# Mutating a minibinder against a VRR-NUC domain-containing protein

The surface that this binder covered was broad and mostly hydrophobic, with a few strands in the middle, helices and loops around them, and charged side chains at the rim. It belonged to a VRR-NUC domain-containing protein from the Terrabacteria group.

Here is the target: MREKSIEQKFVHSVKAAGGIAPKLVSPGFDGMPDRMVLMPEGRIAFVEVKAPGEKPRPLQLARHRLLRRLGFRVYVLDSGKQITRIIDEIGGDAE

And here is the starting minibinder, 71 residues long: FEPDERLFSPEERAAFRKFSRDMVELSRELRRIARKDIEGYARLVRDFFDRNDLELTDELSQELLRGLKAQ

Predicted complex (target, then binder):
Amino acid sequence: MREKSIEQKFVHSVKAAGGIAPKLVSPGFDGMPDRMVLMPEGRIAFVEVKAPGEKPRPLQLARHRLLRRLGFRVYVLDSGKQITRIIDEIGGDAE
Amino acid sequence: FEPDERLFSPEERAAFRKFSRDMVELSRELRRIARKDIEGYARLVRDFFDRNDLELTDELSQELLRGLKAQ
Repeated sequence: MREKSIEQKFVHSVKAAGGIAPKLVSPGFDGMPDRMVLMPEGRIAFVEVKAPGEKPRPLQLARHRLLRRLGFRVYVLDSGKQITRIIDEIGGDAE
Repeated sequence: FEPDERLFSPEERAAFRKFSRDMVELSRELRRIARKDIEGYARLVRDFFDRNDLELTDELSQELLRGLKAQ
């Protein structure tokens, strides 16, 4: 599955779960994930979309670690198989 | 964590600190509003994007409005 198709499926699935997945257009921040995810109850996470087998660049990895230190979930999405799990985790279904 | 911050300029670090504070505040504000308060949700998200000089794309604006219509 190509990166664009994975991203489109993810955005659709987020909307079906009651959230939104805005694309971050962030002029001051190198390495930010492609998408911010906003779920009900004020849940915020970040998703980096990659083609299958592609890895985040070093600057992206550094920014992901900083975001995680702040307490935000950051995911690398490179397969449609991950989508349900990611959304369940963001939505607070970890209980 | 200190090494990762050194990859970024002082300006980028300051902007990220502000963005991070505003994200935490946004999360808190969204937890306080009623789930059915679609206008409040949209306003809070737009205010966050404006304060951080982030563009709310036409696609995202339509997604927010679609959520309002679905409620």

Every structure and binding effect here was computed, not measured, and may be mistaken.

The binder's second helix ran across target residues F29, M32, F46 and F72. Its third helix lay on target M36 and L38, while its first and fourth covered the flanks. Let us take the variants in order, comparing each with the parent, meaning the best design up to that point.

## L54->Y

Under L54->Y, the predicted affinity moved downward, and the parent stayed. In a binder loop, L54 had rested against target S26, which the tyrosine only grazed. Binder F48 also lost target M36, although new contacts formed elsewhere. The larger, stiffer ring may have fitted this loop less comfortably.

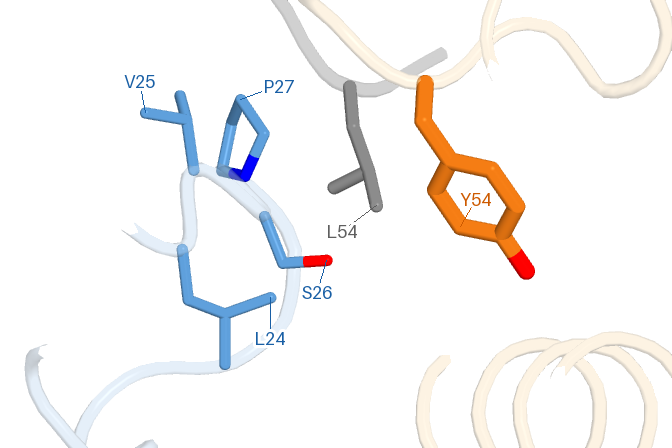
L54->Y near target V25 and S26, with the old side chain in gray, the new one in orange and target residues in blue. Throughout, dashed lines are the polar contacts of just the one model drawn; the description keeps to bonds found in a majority of the models.

## F1->W, F8->D, F49->R and L60->V

The variant with F1->W, F8->D, F49->R and L60->V was set against the parent, and its modelled binding was inferior. Binder F1 had touched target R69, F8 had covered target L59, A62, R63 and L66, and F49 had met target P22. None of their replacements held a steady contact, while V60 kept target P22. Putting charges in place of aromatic rings was a plausible cause, though no mutation was isolated.

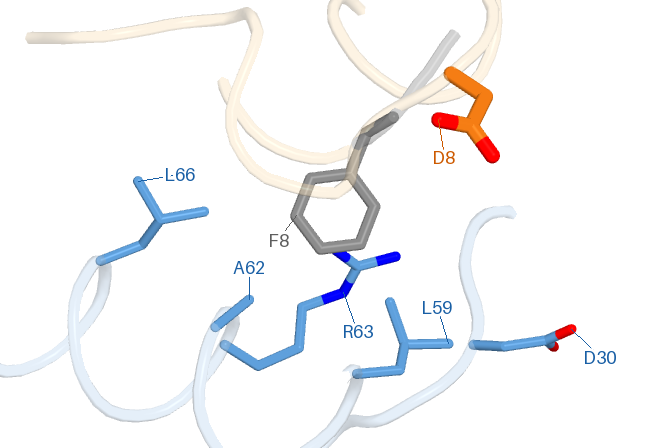
F8->D with target L59, A62, R63 and L66.

## L60->T

L60->T was evaluated for its predicted effect on binding, and the call was neutral, so leucine stayed. Both side chains reached from the fourth helix to target P22. This suggested that a smaller, more polar residue could do the same job there.

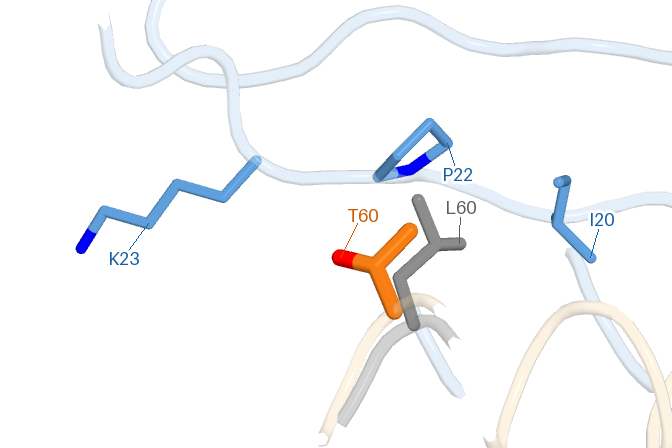
L60->T beside target I20, P22 and K23.

## E12->Y, A15->I, F19->M and R66->T

Under E12->Y, A15->I, F19->M and R66->T, the computed affinity fell steeply. In the parent, binder E12 hydrogen-bonded to the backbone of target D30, A15 and F19 shared target F29, and R66 sat near target K15. Binder F19 also reached target M32 and F46. The variant could not be placed reliably, so a disturbed fit around target F29 was only one possible explanation.

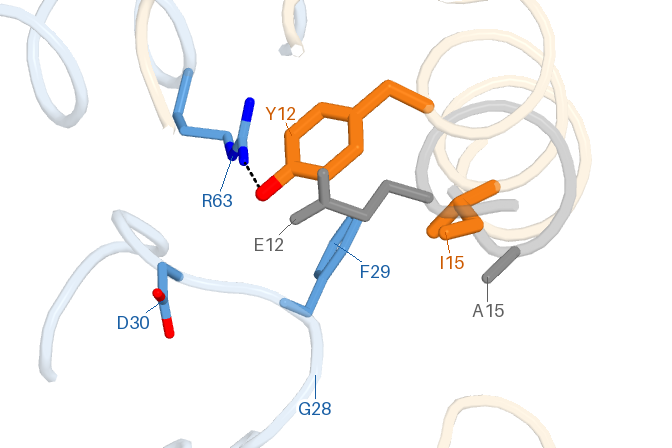
E12->Y and A15->I with target G28, F29, D30 and R63.

## L26->K

Compared with the parent, the L26->K variant was predicted to bind far more weakly. L26, on the second helix, had leaned on I44 in a target strand. No dependable pose emerged with lysine, but burying a charge against that hydrophobic side chain would presumably be costly.

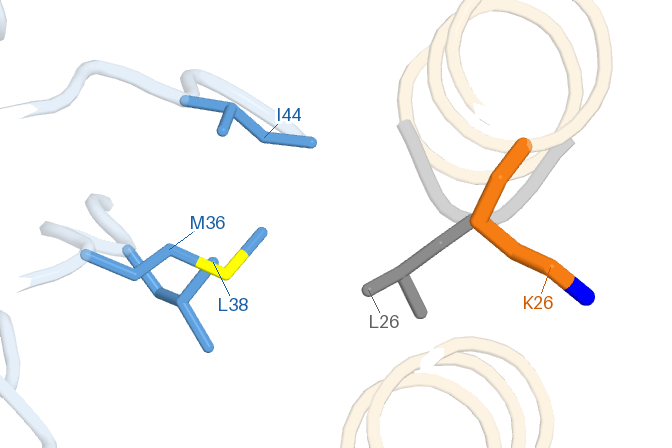
L26->K with target M36, L38 and I44.

## L64->F

For L64->F, the computed verdict on binding was neutral, and the parent was retained. From the fourth helix, leucine had touched target I20, and the ring added target G18 and G19. However, binder L60 lost its packing on target P22, as did binder E63 on target K15, so gains and losses may have cancelled.

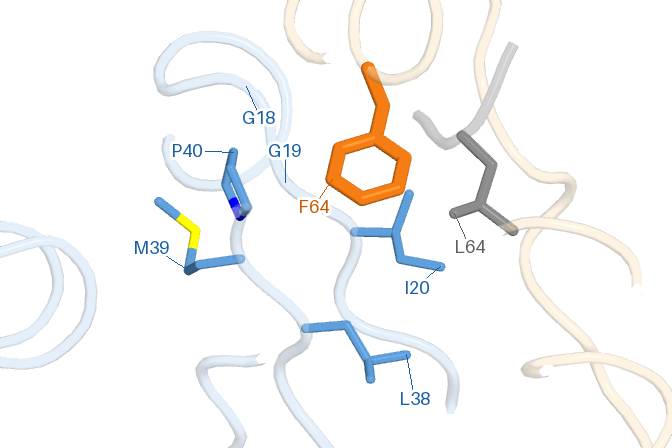
L64->F near target G18, G19 and I20, with the old binder laid onto the new pose.

## L30->Y, L60->W, E63->W and L64->F

With L30->Y, L60->W, E63->W and L64->F together, the expected affinity moved downward. Binder Y30 spread beyond target G42 to L38 and I44, and F64 added target G19. Binder W60 left target P22 for V11 and K15, while W63 touched K15 without the former salt bridge. The extra aromatic bulk perhaps failed to repay that lost charge pair, but the four effects could not be separated.

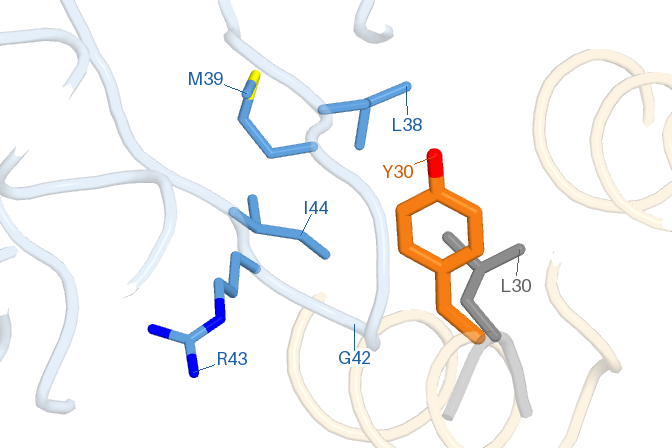
L30->Y among target L38, G42 and I44.

## L30->A

The L30->A variant was superior to the parent in predicted binding, and it became the new parent. Leucine had pressed from the second helix onto target G42, whereas alanine only brushed E41 and G42. Meanwhile, binder Y41 gained a hydrogen bond to the backbone of target M39, and binder R35 and D4 formed salt bridges with target E41 and R69, respectively. Removing bulk probably let the neighbours settle against this turn of the target.

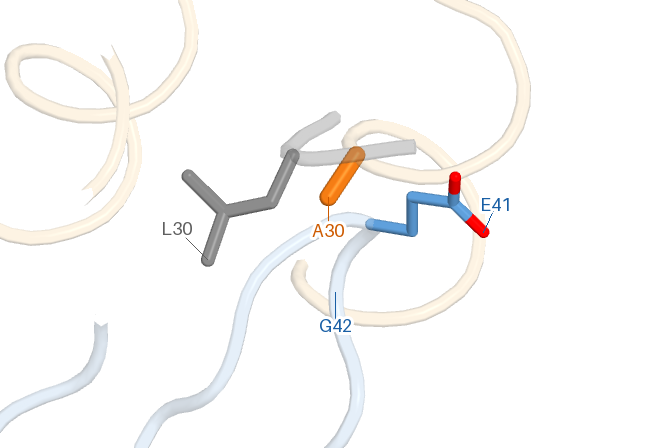
L30->A beside target E41 and G42.

## E12->L

E12->L was assessed next, and the predicted effect on binding was strongly unfavorable. Early in the second helix, E12 had sat near the like charge of target D30, and leucine replaced that with packing on target G28 and F29. You might have expected this to help, and the local contacts did not explain the drop. Binder F8 did lose target L59 and A62, which may have contributed.

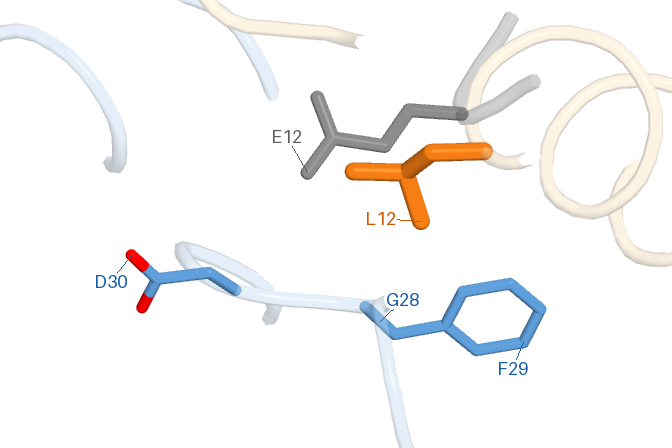
E12->L with target G28, F29 and D30.

## F16->Y, F49->M, E55->Y and E63->Y

Under F16->Y, F49->M, E55->Y and E63->Y, the modelled affinity dropped sharply. Binder F16 had nestled among target M32, L66 and L67, and F49 among target P22, M36 and L38. Binder E55 had made only glancing contact, while E63 paired with target K15. A buried hydroxyl or a lost salt bridge could have hurt, but there was no trustworthy pose to check.

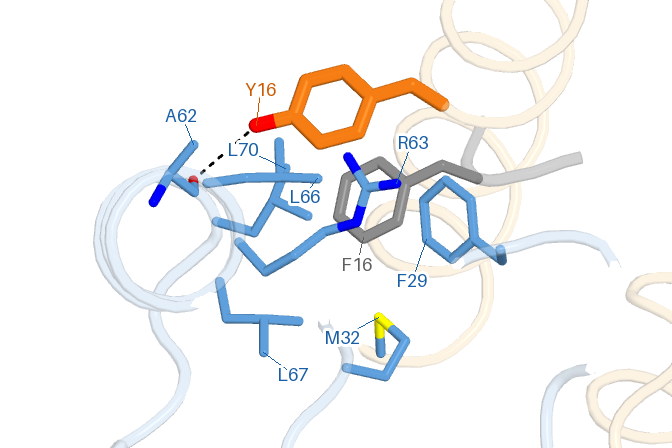
F16->Y amid target M32, L66, L67 and L70.

## R31->I, Y41->F, E55->G and G67->Q

Set against the parent, the variant carrying R31->I, Y41->F, E55->G and G67->Q was far inferior in computed binding. Binder R31, E55 and G67 had hardly met the target, but Y41, on the third helix, had hydrogen-bonded to the backbone of target M39. Its missing hydroxyl was a natural suspect, although four changes and an uncertain pose left the question open.

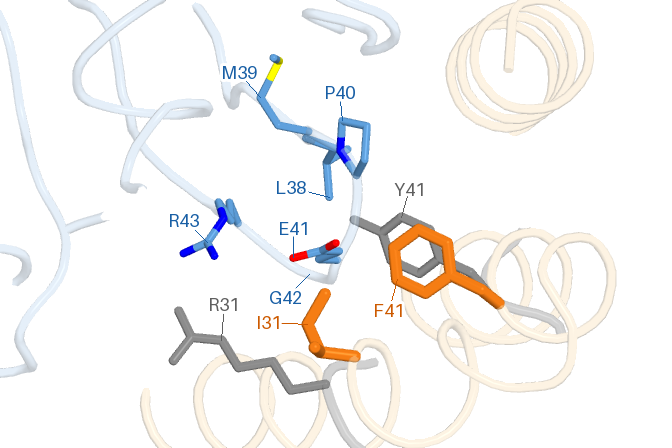
Y41->F and R31->I near target M39, E41 and G42, with the variant laid onto the parent's pose.

## F48->L

The predicted call on F48->L was strongly unfavorable for binding. From the third helix, F48 had lain against M36 on a target strand, while leucine found no lasting partner. Next door, binder F49 lost target L38. The ring's reach seemed necessary for covering this part of the sheet.

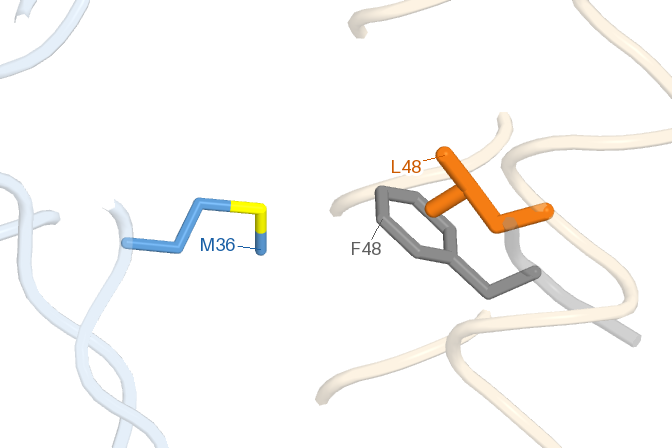
F48->L with target M36.

## E63->K

Under E63->K, the predicted affinity moved a long way down. On the fourth helix, E63 had both packed against target K15 and formed a salt bridge with it, and lysine did neither. Reversing the charge likely turned an attraction into a repulsion.

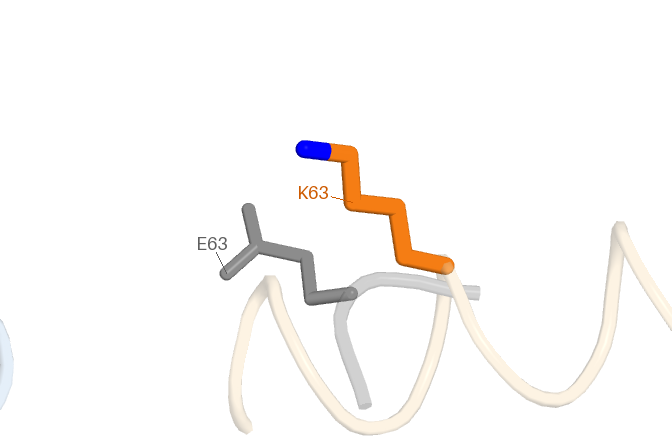
E63->K, with the old binder laid onto the new pose and no target residue near enough to draw.

## M23->L

The M23->L variant proved far superior in modelled binding and took over as the parent. In the middle of the second helix, methionine had touched target M36, F46 and F72, and leucine kept only the last two. Farther along, binder R31 and A34 gained packing on target G42 and E41, respectively. Leucine is less flexible and favors helices, so it may have seated this segment better, though the contacts alone hardly explained so large a gain.

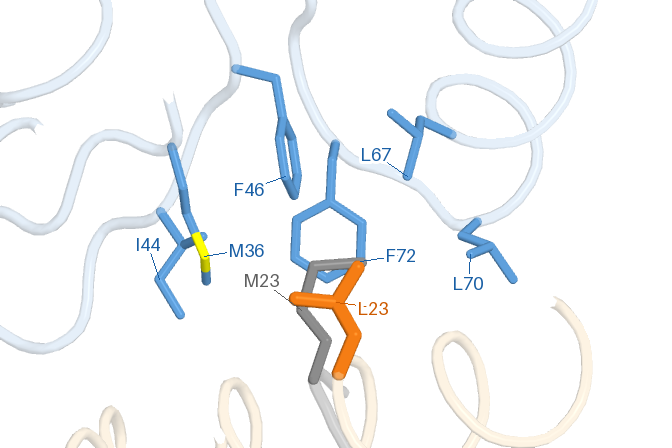
M23->L among target M36, F46 and F72.

## L23->A

L23->A was evaluated in turn, and the binding prediction was unfavorable, so leucine stayed. Alanine kept target F72 but lost F46, and binder S20 and S27 slipped off target L70 and F72, respectively. A methyl group was probably too small to fill this hydrophobic hollow.

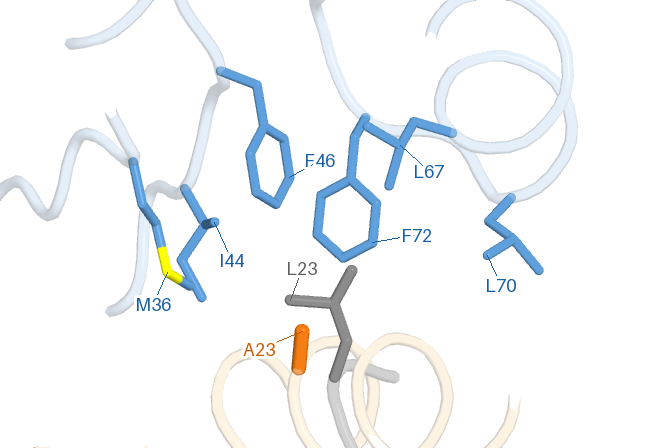
L23->A with target F46, L70 and F72.

## E2->S, I38->P, L60->E and L64->F

Under E2->S, I38->P, L60->E and L64->F, the computed affinity moved upward, and all four mutations entered the parent. Binder F64 kept target I20 and added G19 and L38, while E60 held target P22 but let go of I20. Binder S2 gave up a salt bridge to target R69, as nearby D4 gained packing on target R65 and L66. Binder position 38 had no stable contact either way. Remember that L64->F alone had been neutral in an earlier parent, so the credit belonged to the set.

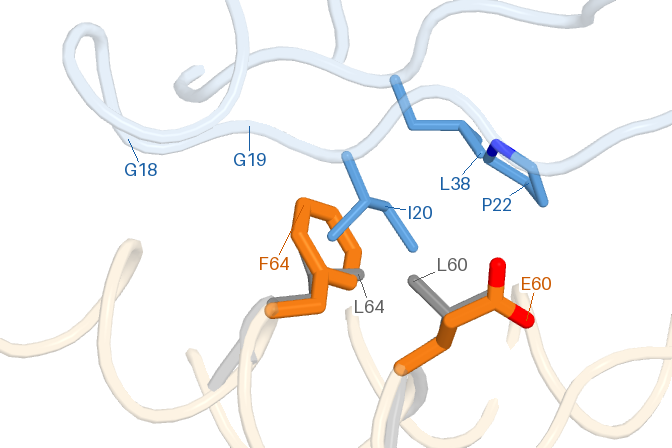
L64->F and L60->E with target G19, I20, P22 and L38.

## R31->Q

The R31->Q variant was indistinguishable from the parent in predicted binding and was not carried forward. Late in the second helix, glutamine lay against target G42 just as arginine had. The positive charge apparently added little there.

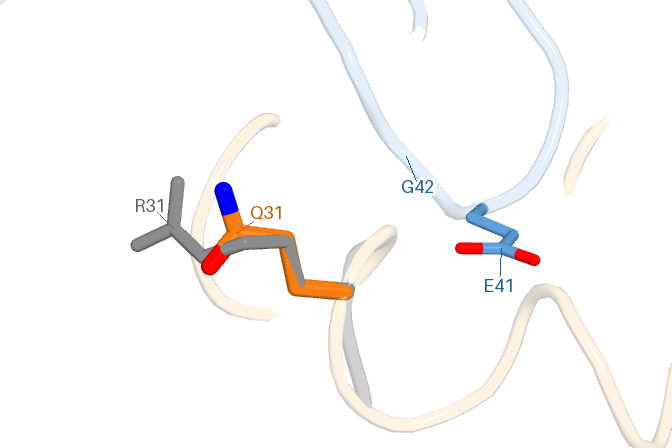
R31->Q beside target E41 and G42.

## F16->P, D53->N, E60->N and Q71->G

For F16->P, D53->N, E60->N and Q71->G, the modelled effect on binding was strongly unfavorable. Binder position 16 traded target M32, L66 and L67 for R63 alone. Binder N53 lost a backbone hydrogen bond with target S26, N60 only skimmed target P22, and G71 no longer held target P40. Proline both removed a ring and risked distorting the second helix, making it a likely but unproven culprit.

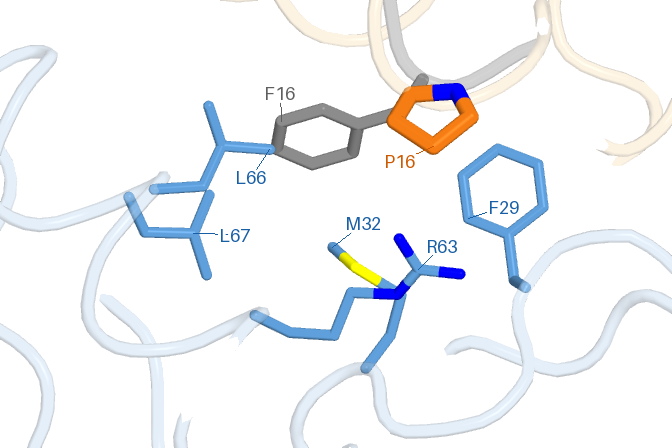
F16->P with target M32, R63, L66 and L67.

## F8->D, L23->V, A30->L and F49->L

Under F8->D, L23->V, A30->L and F49->L, the expected affinity fell far below the parent's, and the pose shifted. Binder D8 formed a salt bridge with target R63 but lost A62, and V23 added target I44. Binder L30 still only brushed target G42, while L49 abandoned target P22, M36 and L38 for L24. The new contacts apparently could not offset losing two rings and undoing earlier gains, though no single cause was established.

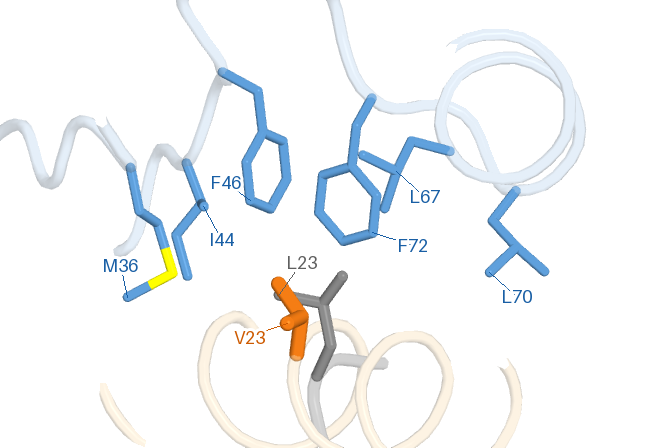
L23->V among target I44, F46 and F72.

## The final design and what this target wanted

The best design overall carried E2->S, M23->L, L30->A, I38->P, L60->E and L64->F. It was predicted to bind far better than the start, with a confidently modelled interface.

Here is its sequence: FSPDERLFSPEERAAFRKFSRDLVELSREARRIARKDPEGYARLVRDFFDRNDLELTDEESQEFLRGLKAQ

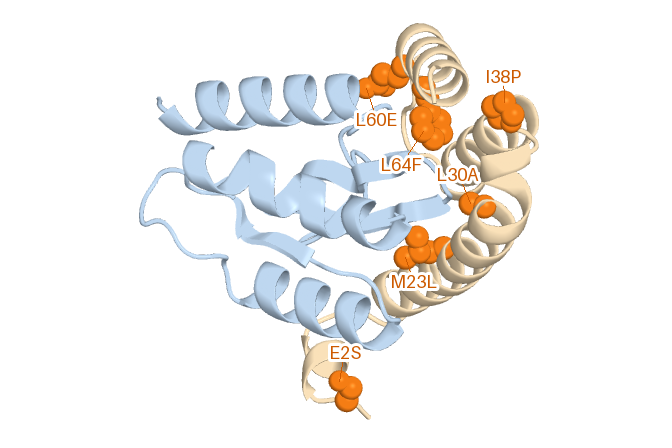
The whole final complex, with the target in pale blue, the binder in pale orange and side chains that differ from the start as orange spheres.

So what should you take away? The predictions favored a hydrophobic stripe along the binder's second helix: F16 and F19 around target M32, L23 on target F46 and F72, and L26 on target I44. Fit mattered more than bulk, since leucine beat both methionine and alanine at binder position 23, while alanine beat leucine at position 30. Around that stripe, the favored design placed aromatic rings, with F8 on target L59, A62 and R63, F48 and F49 over target M36, and F64 by target I20. Of those rings, only F48 showed its value in a single mutation.

At the rim, the predictions favored keeping binder E63 opposite target K15, and keeping E12, for reasons the contacts left unclear. The hydrogen bond from binder Y41 to the backbone of target M39 also looked worth preserving. Binder positions 31 and 60 each tolerated a polar substitution.

The predictions argued against a lysine at binder position 26 or 63, and against shrinking F48 or L23. Less certainly, because the mutations came in groups, they also argued against a proline at position 16 and charges in place of the rings at positions 8 and 49.